Q: A methionine in a target loop sits at the heart of this site. The target is a DUF2452 domain-containing protein from Gammaproteobacteria, and the design is a helical minibinder of 92 residues.

Target sequence: MTNKTKNNSLLPYGTSSSAPAIKLPDLKLFHSERGSIARNYFENAAELLNKEFNELKELSQLNDIVYGASYNFVPRVGQKYHLYQKEDGSYLLSMIENWKTYKFLASVTYTADSVWKRS

Starting binder: SLSPAEANQLIQQELIDKAIMRVGAAQELLAFPYILEEDAQNERRRFEEVKAKAAKVKLSAANRKELQELHAEVEKLLQEVERIVAQQKANQ

Predicted structure:
């Protein structure tokens, strides 16, 4: 057995919330103590990549919601706004903090890249 | 890094931006036919906080004039919000 374990499932992720995590190739040569240490290195790196991918996915989903929300102003870079959901399920972006009339979802900040970030 | 003068100008701009946000928030409340009293009270409280922060900062003459005009506009809008809330309570 060698490092020839195939990475047979490098499929695009992010098409659904249940899509599989990014996976490393199977490394069956790491059965010794030093081999186990090396495997931990690669597993930790893969975990970091998966964390970063999940964060990007969550950010993209937030931006889908915010760009689909109703508002009557031009967002200003660096300003915080508040995302609400109306009774009909539609989204509202507002300057009003803690607006009791609607269901609060998140506070968001508009950035110079036109990317909305959770505040 | 920012010089002290550049930092102070950013603080003044932030105060103006916050006042603009209070104008917009009051206008949003007025766009609806019914205003919850708690929402009106919260916007009044936020405006008083914005005024208090602005009172602590030395402003250029131009920024002082602009901020005074914005604060007067927020006051006018919030008085209308509060009048509507009082009318709603009287109609119950």

How do they meet?

A: The binder's first helix lies across that methionine, target Met95, while the following loop and second helix meet the target's loop around Trp99. Every structure and outcome here is computed, with nothing measured.

Q: Each candidate is compared with the baseline, the best design so far. What does p.Asp17Glu do? Binder Asp17, in the first helix, forms a salt bridge with target Arg76.

A: Predicted affinity is essentially unchanged, so the baseline stays. The longer glutamate only grazes target Arg76 and Gln79, suggesting that the salt bridge contributes little.

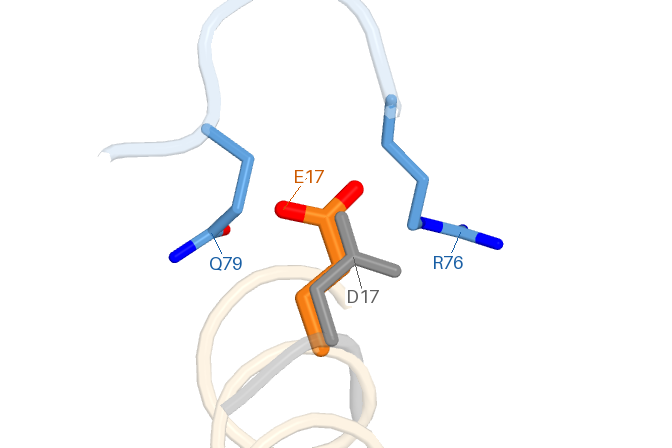
The p.Asp17Glu swap near target Arg76 and Gln79, with the old side chain gray, the new one orange and target residues blue. Here and below, any dashes link polar atoms that lie close in one sampled model; the text goes by what most predictions agree on, which may be fewer bonds.

Q: What about p.Ala25Arg + p.Leu36Val? In the first helix, Ala25 rests against target Met95 and Ile96; in the binder's loop, Leu36 touches target Lys100 and Thr101.

A: This candidate is expected to be a much weaker binder, with no reliable placement on the target. Arginine may be too large for alanine's space, though the swaps are not separated.

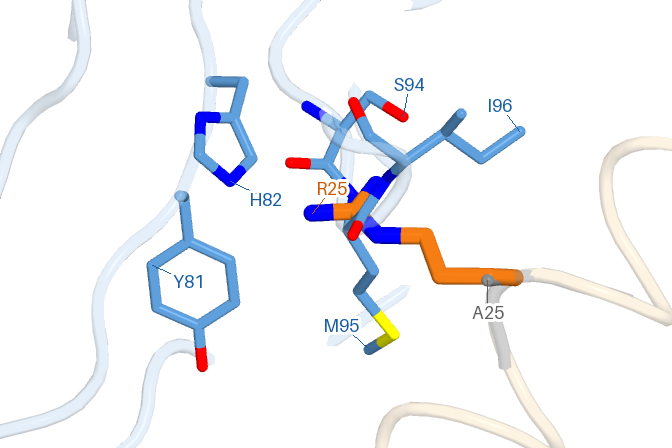
The p.Ala25Arg swap overlaid on the baseline pose, near target Tyr81, Met95 and Ile96.

Q: And p.Glu28Phe + p.Leu29Val, both in the first helix? Glu28 hydrogen-bonds to target Ser94 and the Met95 backbone, and Leu29 lies against target Ile96 and Trp99.

A: It comes out far behind in the prediction, and its docking is uncertain. Phenylalanine cannot make those hydrogen bonds and valine has less reach, so either could be responsible.

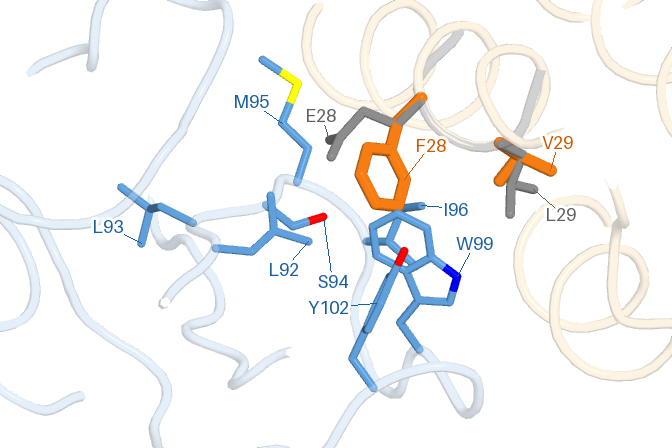
The p.Glu28Phe + p.Leu29Val swaps overlaid on the baseline pose, near target Ser94, Met95, Ile96 and Trp99.

Q: What does p.Ala25Ile do alone, where alanine meets target Met95 and Ile96?

A: Predicted affinity is far lower, and no dependable complex emerges. Even a hydrophobic replacement fares badly, which suggests the helix sits too close to the target for a bulky side chain.

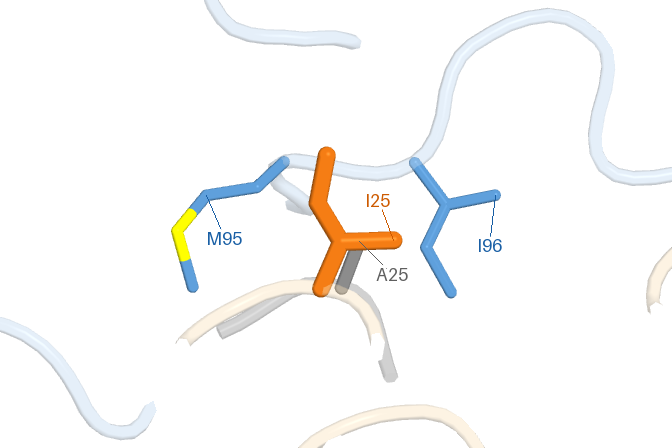
The p.Ala25Ile swap beside target Met95 and Ile96.

Q: How does p.Asp17Gln fare, replacing the aspartate paired with target Arg76?

A: It comes out ahead in the prediction and becomes the baseline. Gln17 lies against target Arg76 and hydrogen-bonds to it and to target Gln79. An amide both donates and accepts hydrogen bonds, which may suit these partners better than either acid does.

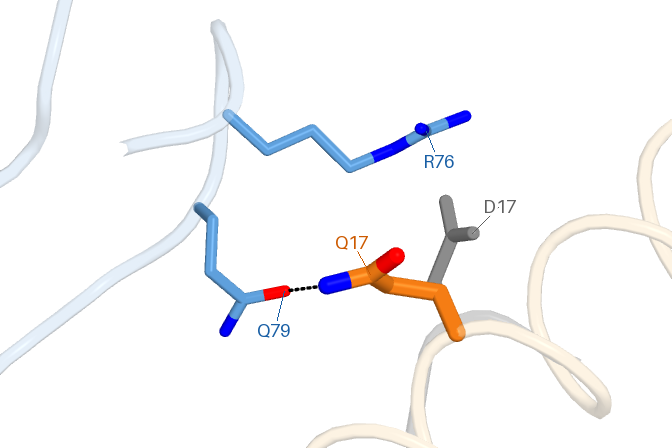
The p.Asp17Gln swap beside target Arg76 and Gln79.

Q: Take p.Gln17Arg + p.Asp39Pro. Gln17 has those same partners. Asp39, in the second helix, touches target Trp99 and Lys100 and hydrogen-bonds to target Thr101 and the Lys100 backbone. What happens?

A: A much weaker binder is expected, with no trustworthy pose. Arginine could repel target Arg76, while proline removes a hydrogen-bonding side chain. This pair cannot apportion the loss.

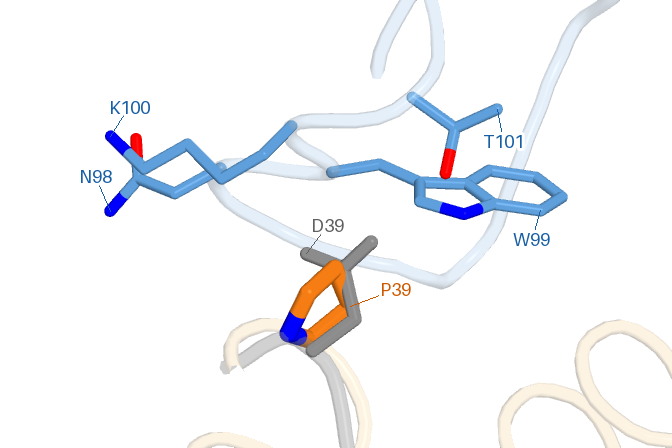
The p.Asp39Pro swap overlaid on the baseline pose, near target Trp99, Lys100 and Thr101.

Q: What of p.Arg46Lys + p.Val74Ala? Arg46, in the second helix, leans on target Glu97 and hydrogen-bonds to its backbone. Val74, in the third, has no lasting target contact.

A: Predicted affinity is higher, and both swaps enter the baseline. Lys46 keeps the backbone hydrogen bond without the packing, and Ala74 stays off the interface. The contacts neither explain the gain nor show which swap supplies it.

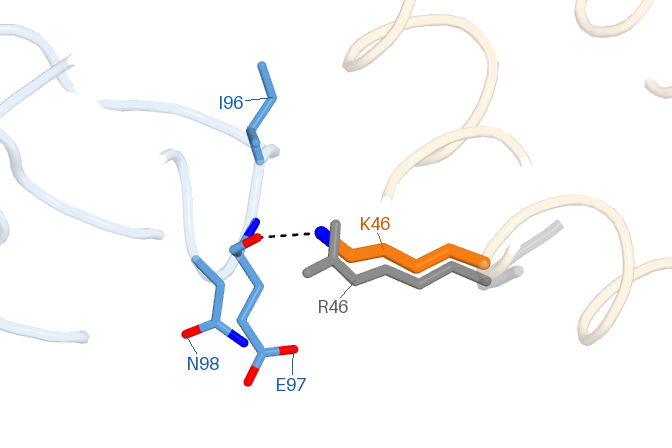
The p.Arg46Lys swap beside target Ile96, Glu97 and Asn98.

Q: How about p.Glu28Phe + p.Leu36Phe? Glu28 bonds to target Ser94 and Met95, while Leu36 touches target Lys100 and Thr101.

A: The candidate falls far behind in the prediction, with its position unresolved. Both candidates carrying Phe28 fare poorly, casting suspicion on the loss of glutamate, although each has another swap.

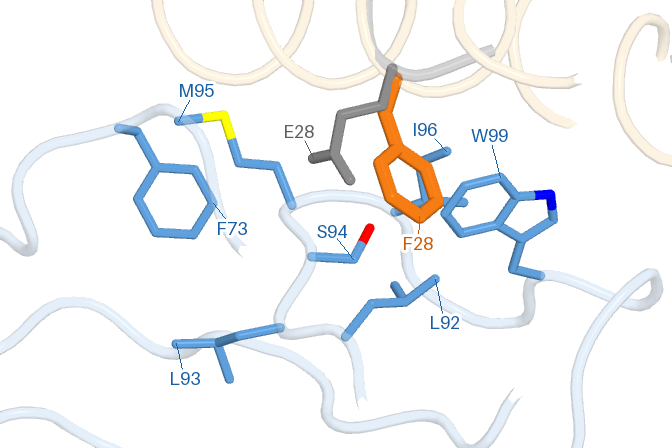
The p.Glu28Phe swap overlaid on the baseline pose, near target Ser94, Met95 and Ile96.

Q: And p.Gln17Glu + p.Gly24Ile? In this baseline, Gln17 touches target Arg76 and hydrogen-bonds to target Gln79. Gly24, also in the first helix, just brushes target Met95.

A: Predicted affinity is lower, so neither is kept. Glu17 forms a salt bridge with target Arg76, and Ile24 meets target Phe73 and Met95. Binder Glu28 and Glu43 gain contacts with target Trp99 and Ile96 respectively, but binder Met21 loses target Tyr81. That rearrangement, or the missing bond to target Gln79, may outweigh the additions.

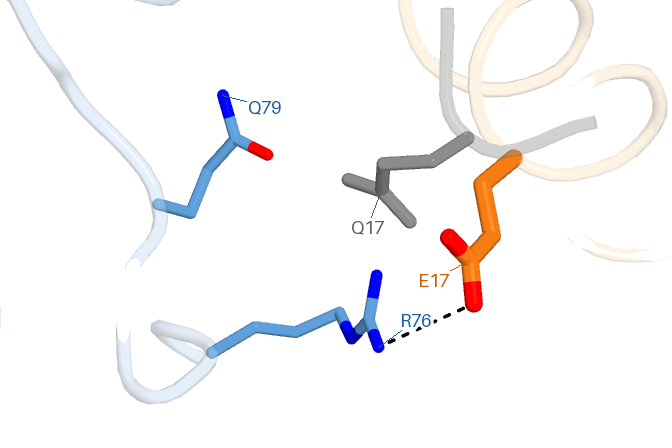
The p.Gln17Glu swap beside target Arg76 and Gln79.

Q: What follows from p.Met21Ser? This first-helix methionine nestles against target Gln79, Tyr81 and Met95.

A: It is expected to be a far weaker binder. Ser21 hydrogen-bonds to target Gln79, while binder Gln17 loses its own bond there, and binder Ala25 gains contact with target Ile96. A short polar side chain probably cannot replace methionine's hydrophobic cover.

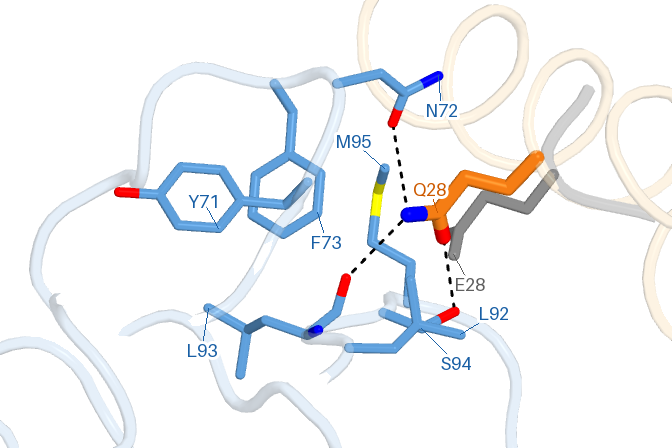
The p.Glu28Gln swap, from a separate candidate, near target Leu93, Ser94 and Met95.

Q: Before that methionine swap in the order of candidates comes p.Glu28Gln + p.Asp39Asn, on the same baseline. Glu28 bonds to target Ser94 and Met95, and Asp39 to target Lys100 and Thr101. How do amides fare?

A: Predicted affinity is far lower, with no settled docking, and like p.Met21Ser the pair is dropped. The shapes hardly change, so at least one position probably needs a carboxylate, a good acceptor for backbone and hydroxyl hydrogen bonds.

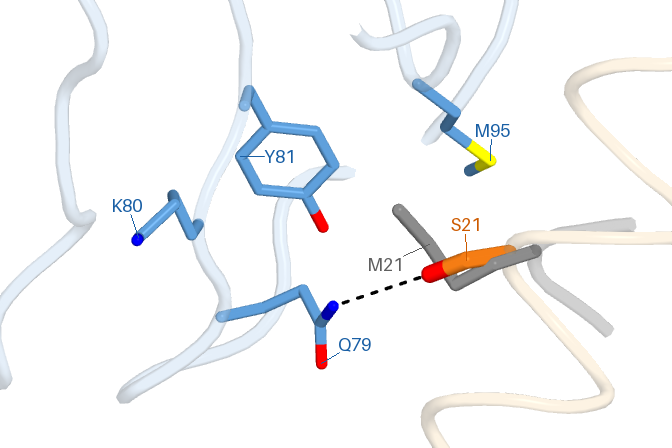
The p.Met21Ser swap, from its own candidate, beside target Gln79, Tyr81 and Met95.

Q: What about p.Leu2Ala + p.Gln79Lys? Neither Leu2, near the binder's start, nor the binder's own Gln79, in its third helix, consistently touches the target.

A: The prediction is about level, and the baseline stays. Neither replacement makes a steady contact, which likely explains the indifference.

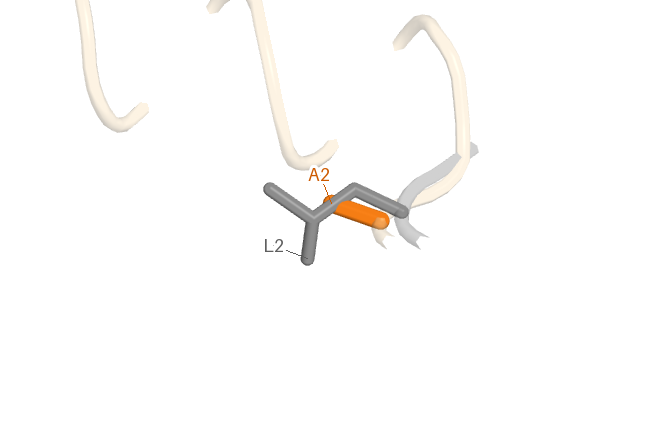
The p.Leu2Ala swap, with no target residue close enough to draw.

Q: What does p.Asp39Pro do alone, where aspartate engages target Trp99, Lys100 and Thr101?

A: It comes out far behind in the prediction, lacking a reliable pose. Proline is thus enough for a large loss without Arg17, perhaps by removing hydrogen bonds or altering the helix backbone.

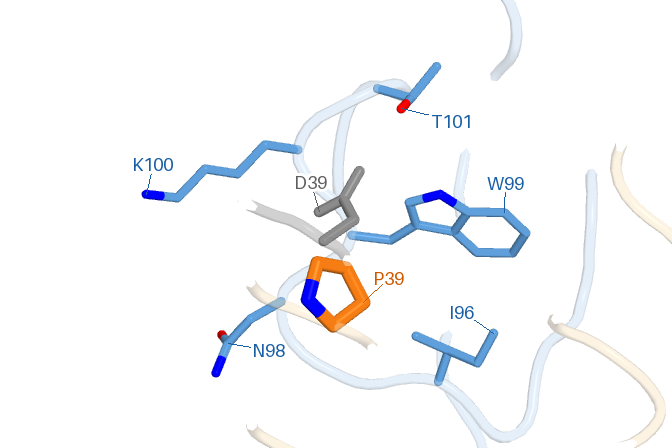
The p.Asp39Pro swap beside target Trp99, Lys100 and Thr101.

Q: And p.Phe32Glu + p.Leu36Asn, in the binder's loop? Phe32 rests on target Trp99 and Tyr102, and Leu36 on target Lys100 and Thr101.

A: This is expected to be a stronger binder, and it becomes the baseline. Glu32 still lies against both rings and adds a hydrogen bond to target Tyr102, while Asn36 only skims target Thr101. The new bond may help, but neither swap is isolated.

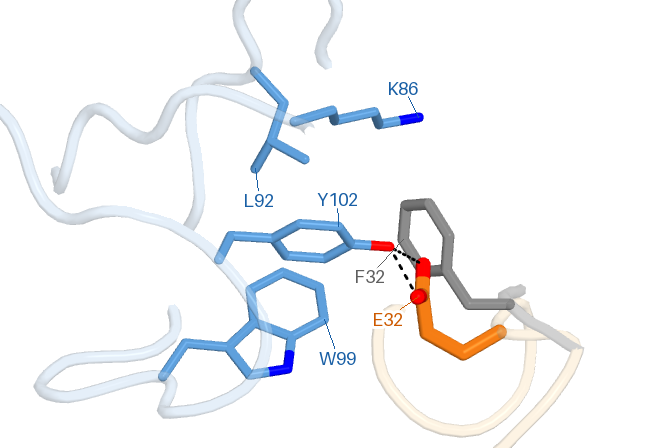
The p.Phe32Glu swap near target Lys86, Trp99 and Tyr102.

Q: How does p.Glu38Leu fare? Glu38, in the second helix, lies alongside target Lys100.

A: Predicted affinity drops sharply, and the binder has no clear placement. An acid probably suits the lysine's positive charge better than leucine does, even without a modelled salt bridge.

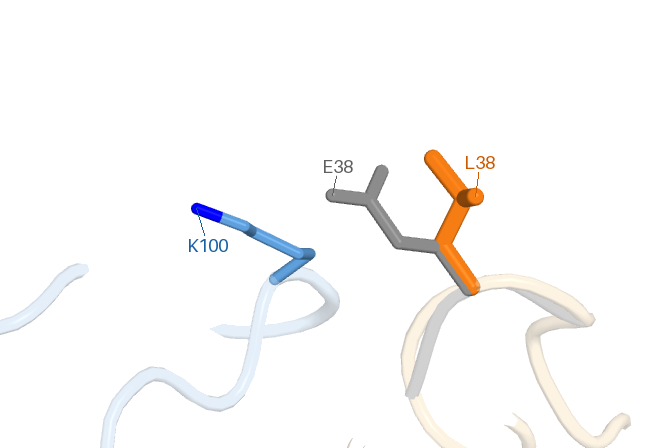
The p.Glu38Leu swap overlaid on the baseline pose, beside target Lys100.

Q: What of p.Ile20Met + p.Ala25Trp? In the first helix, Ile20 grazes target Met95 and Ala25 sits against it.

A: A far weaker binder is expected, with no convincing complex. Crowding by tryptophan would fit the arginine and isoleucine results at position 25, though Met20's share is unknown.

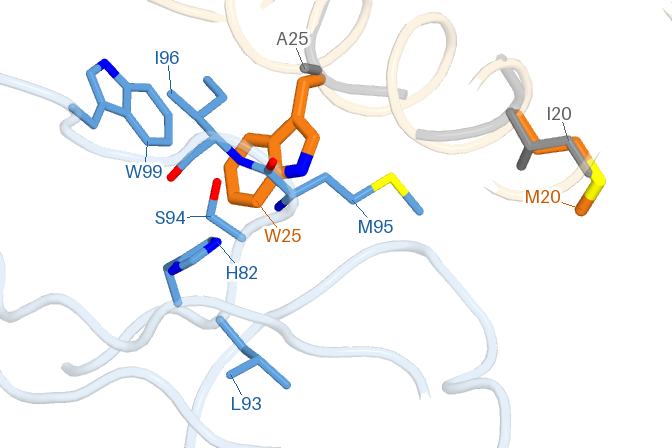
The p.Ile20Met + p.Ala25Trp swaps overlaid on the baseline pose, near target Ser94, Met95 and Ile96.

Q: And p.Glu28Trp + p.Leu29Phe? Glu28 still bonds to target Ser94 and Met95, and Leu29 touches target Ile96 and Trp99.

A: The pair lands far behind in the prediction, with its docking in doubt. The large rings may crowd the interface, and glutamate's hydrogen bonds are presumably lost.

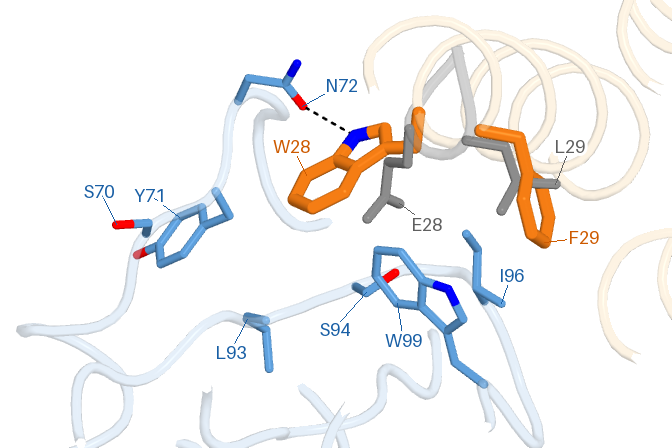
The p.Glu28Trp + p.Leu29Phe swaps near target Ser94, Ile96 and Trp99.

Q: Which design stands best overall?

A: The one carrying p.Asp17Gln + p.Phe32Glu + p.Leu36Asn + p.Arg46Lys + p.Val74Ala. Its predicted affinity is far higher than the starting design's, and its interface is modelled with confidence.

Final binder: SLSPAEANQLIQQELIQKAIMRVGAAQELLAEPYINEEDAQNERRKFEEVKAKAAKVKLSAANRKELQELHAEAEKLLQEVERIVAQQKANQ

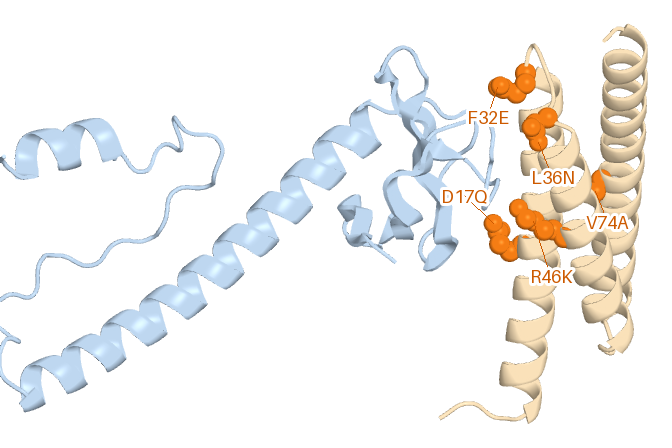
The whole final complex, with the target pale blue, the binder pale orange and side chains that differ from the start as orange spheres.

Q: What does this target want from a binder?

A: Along the first helix, the predictions favor an amide at 17 facing target Arg76 and Gln79, methionine at 21 over target Tyr81 and Met95, and a small alanine at 25. The best design also retains Glu28, bonding to target Ser94 and the Met95 backbone, and Leu29 against target Ile96 and Trp99, though neither is swapped alone. Binder Arg22 also bonds to the target's Met95 backbone but is never varied.

Farther along, they favor acids at 38 and 39, beside target Lys100 and Thr101. Binder Glu32, bonding to target Tyr102, is favored together with Asn36, and binder Lys46, bonding to the target's Glu97 backbone, together with Ala74. They disfavor bulk at 25, serine at 21, leucine at 38, proline at 39, and the pairs that put a ring at 28 or neutralize both 28 and 39.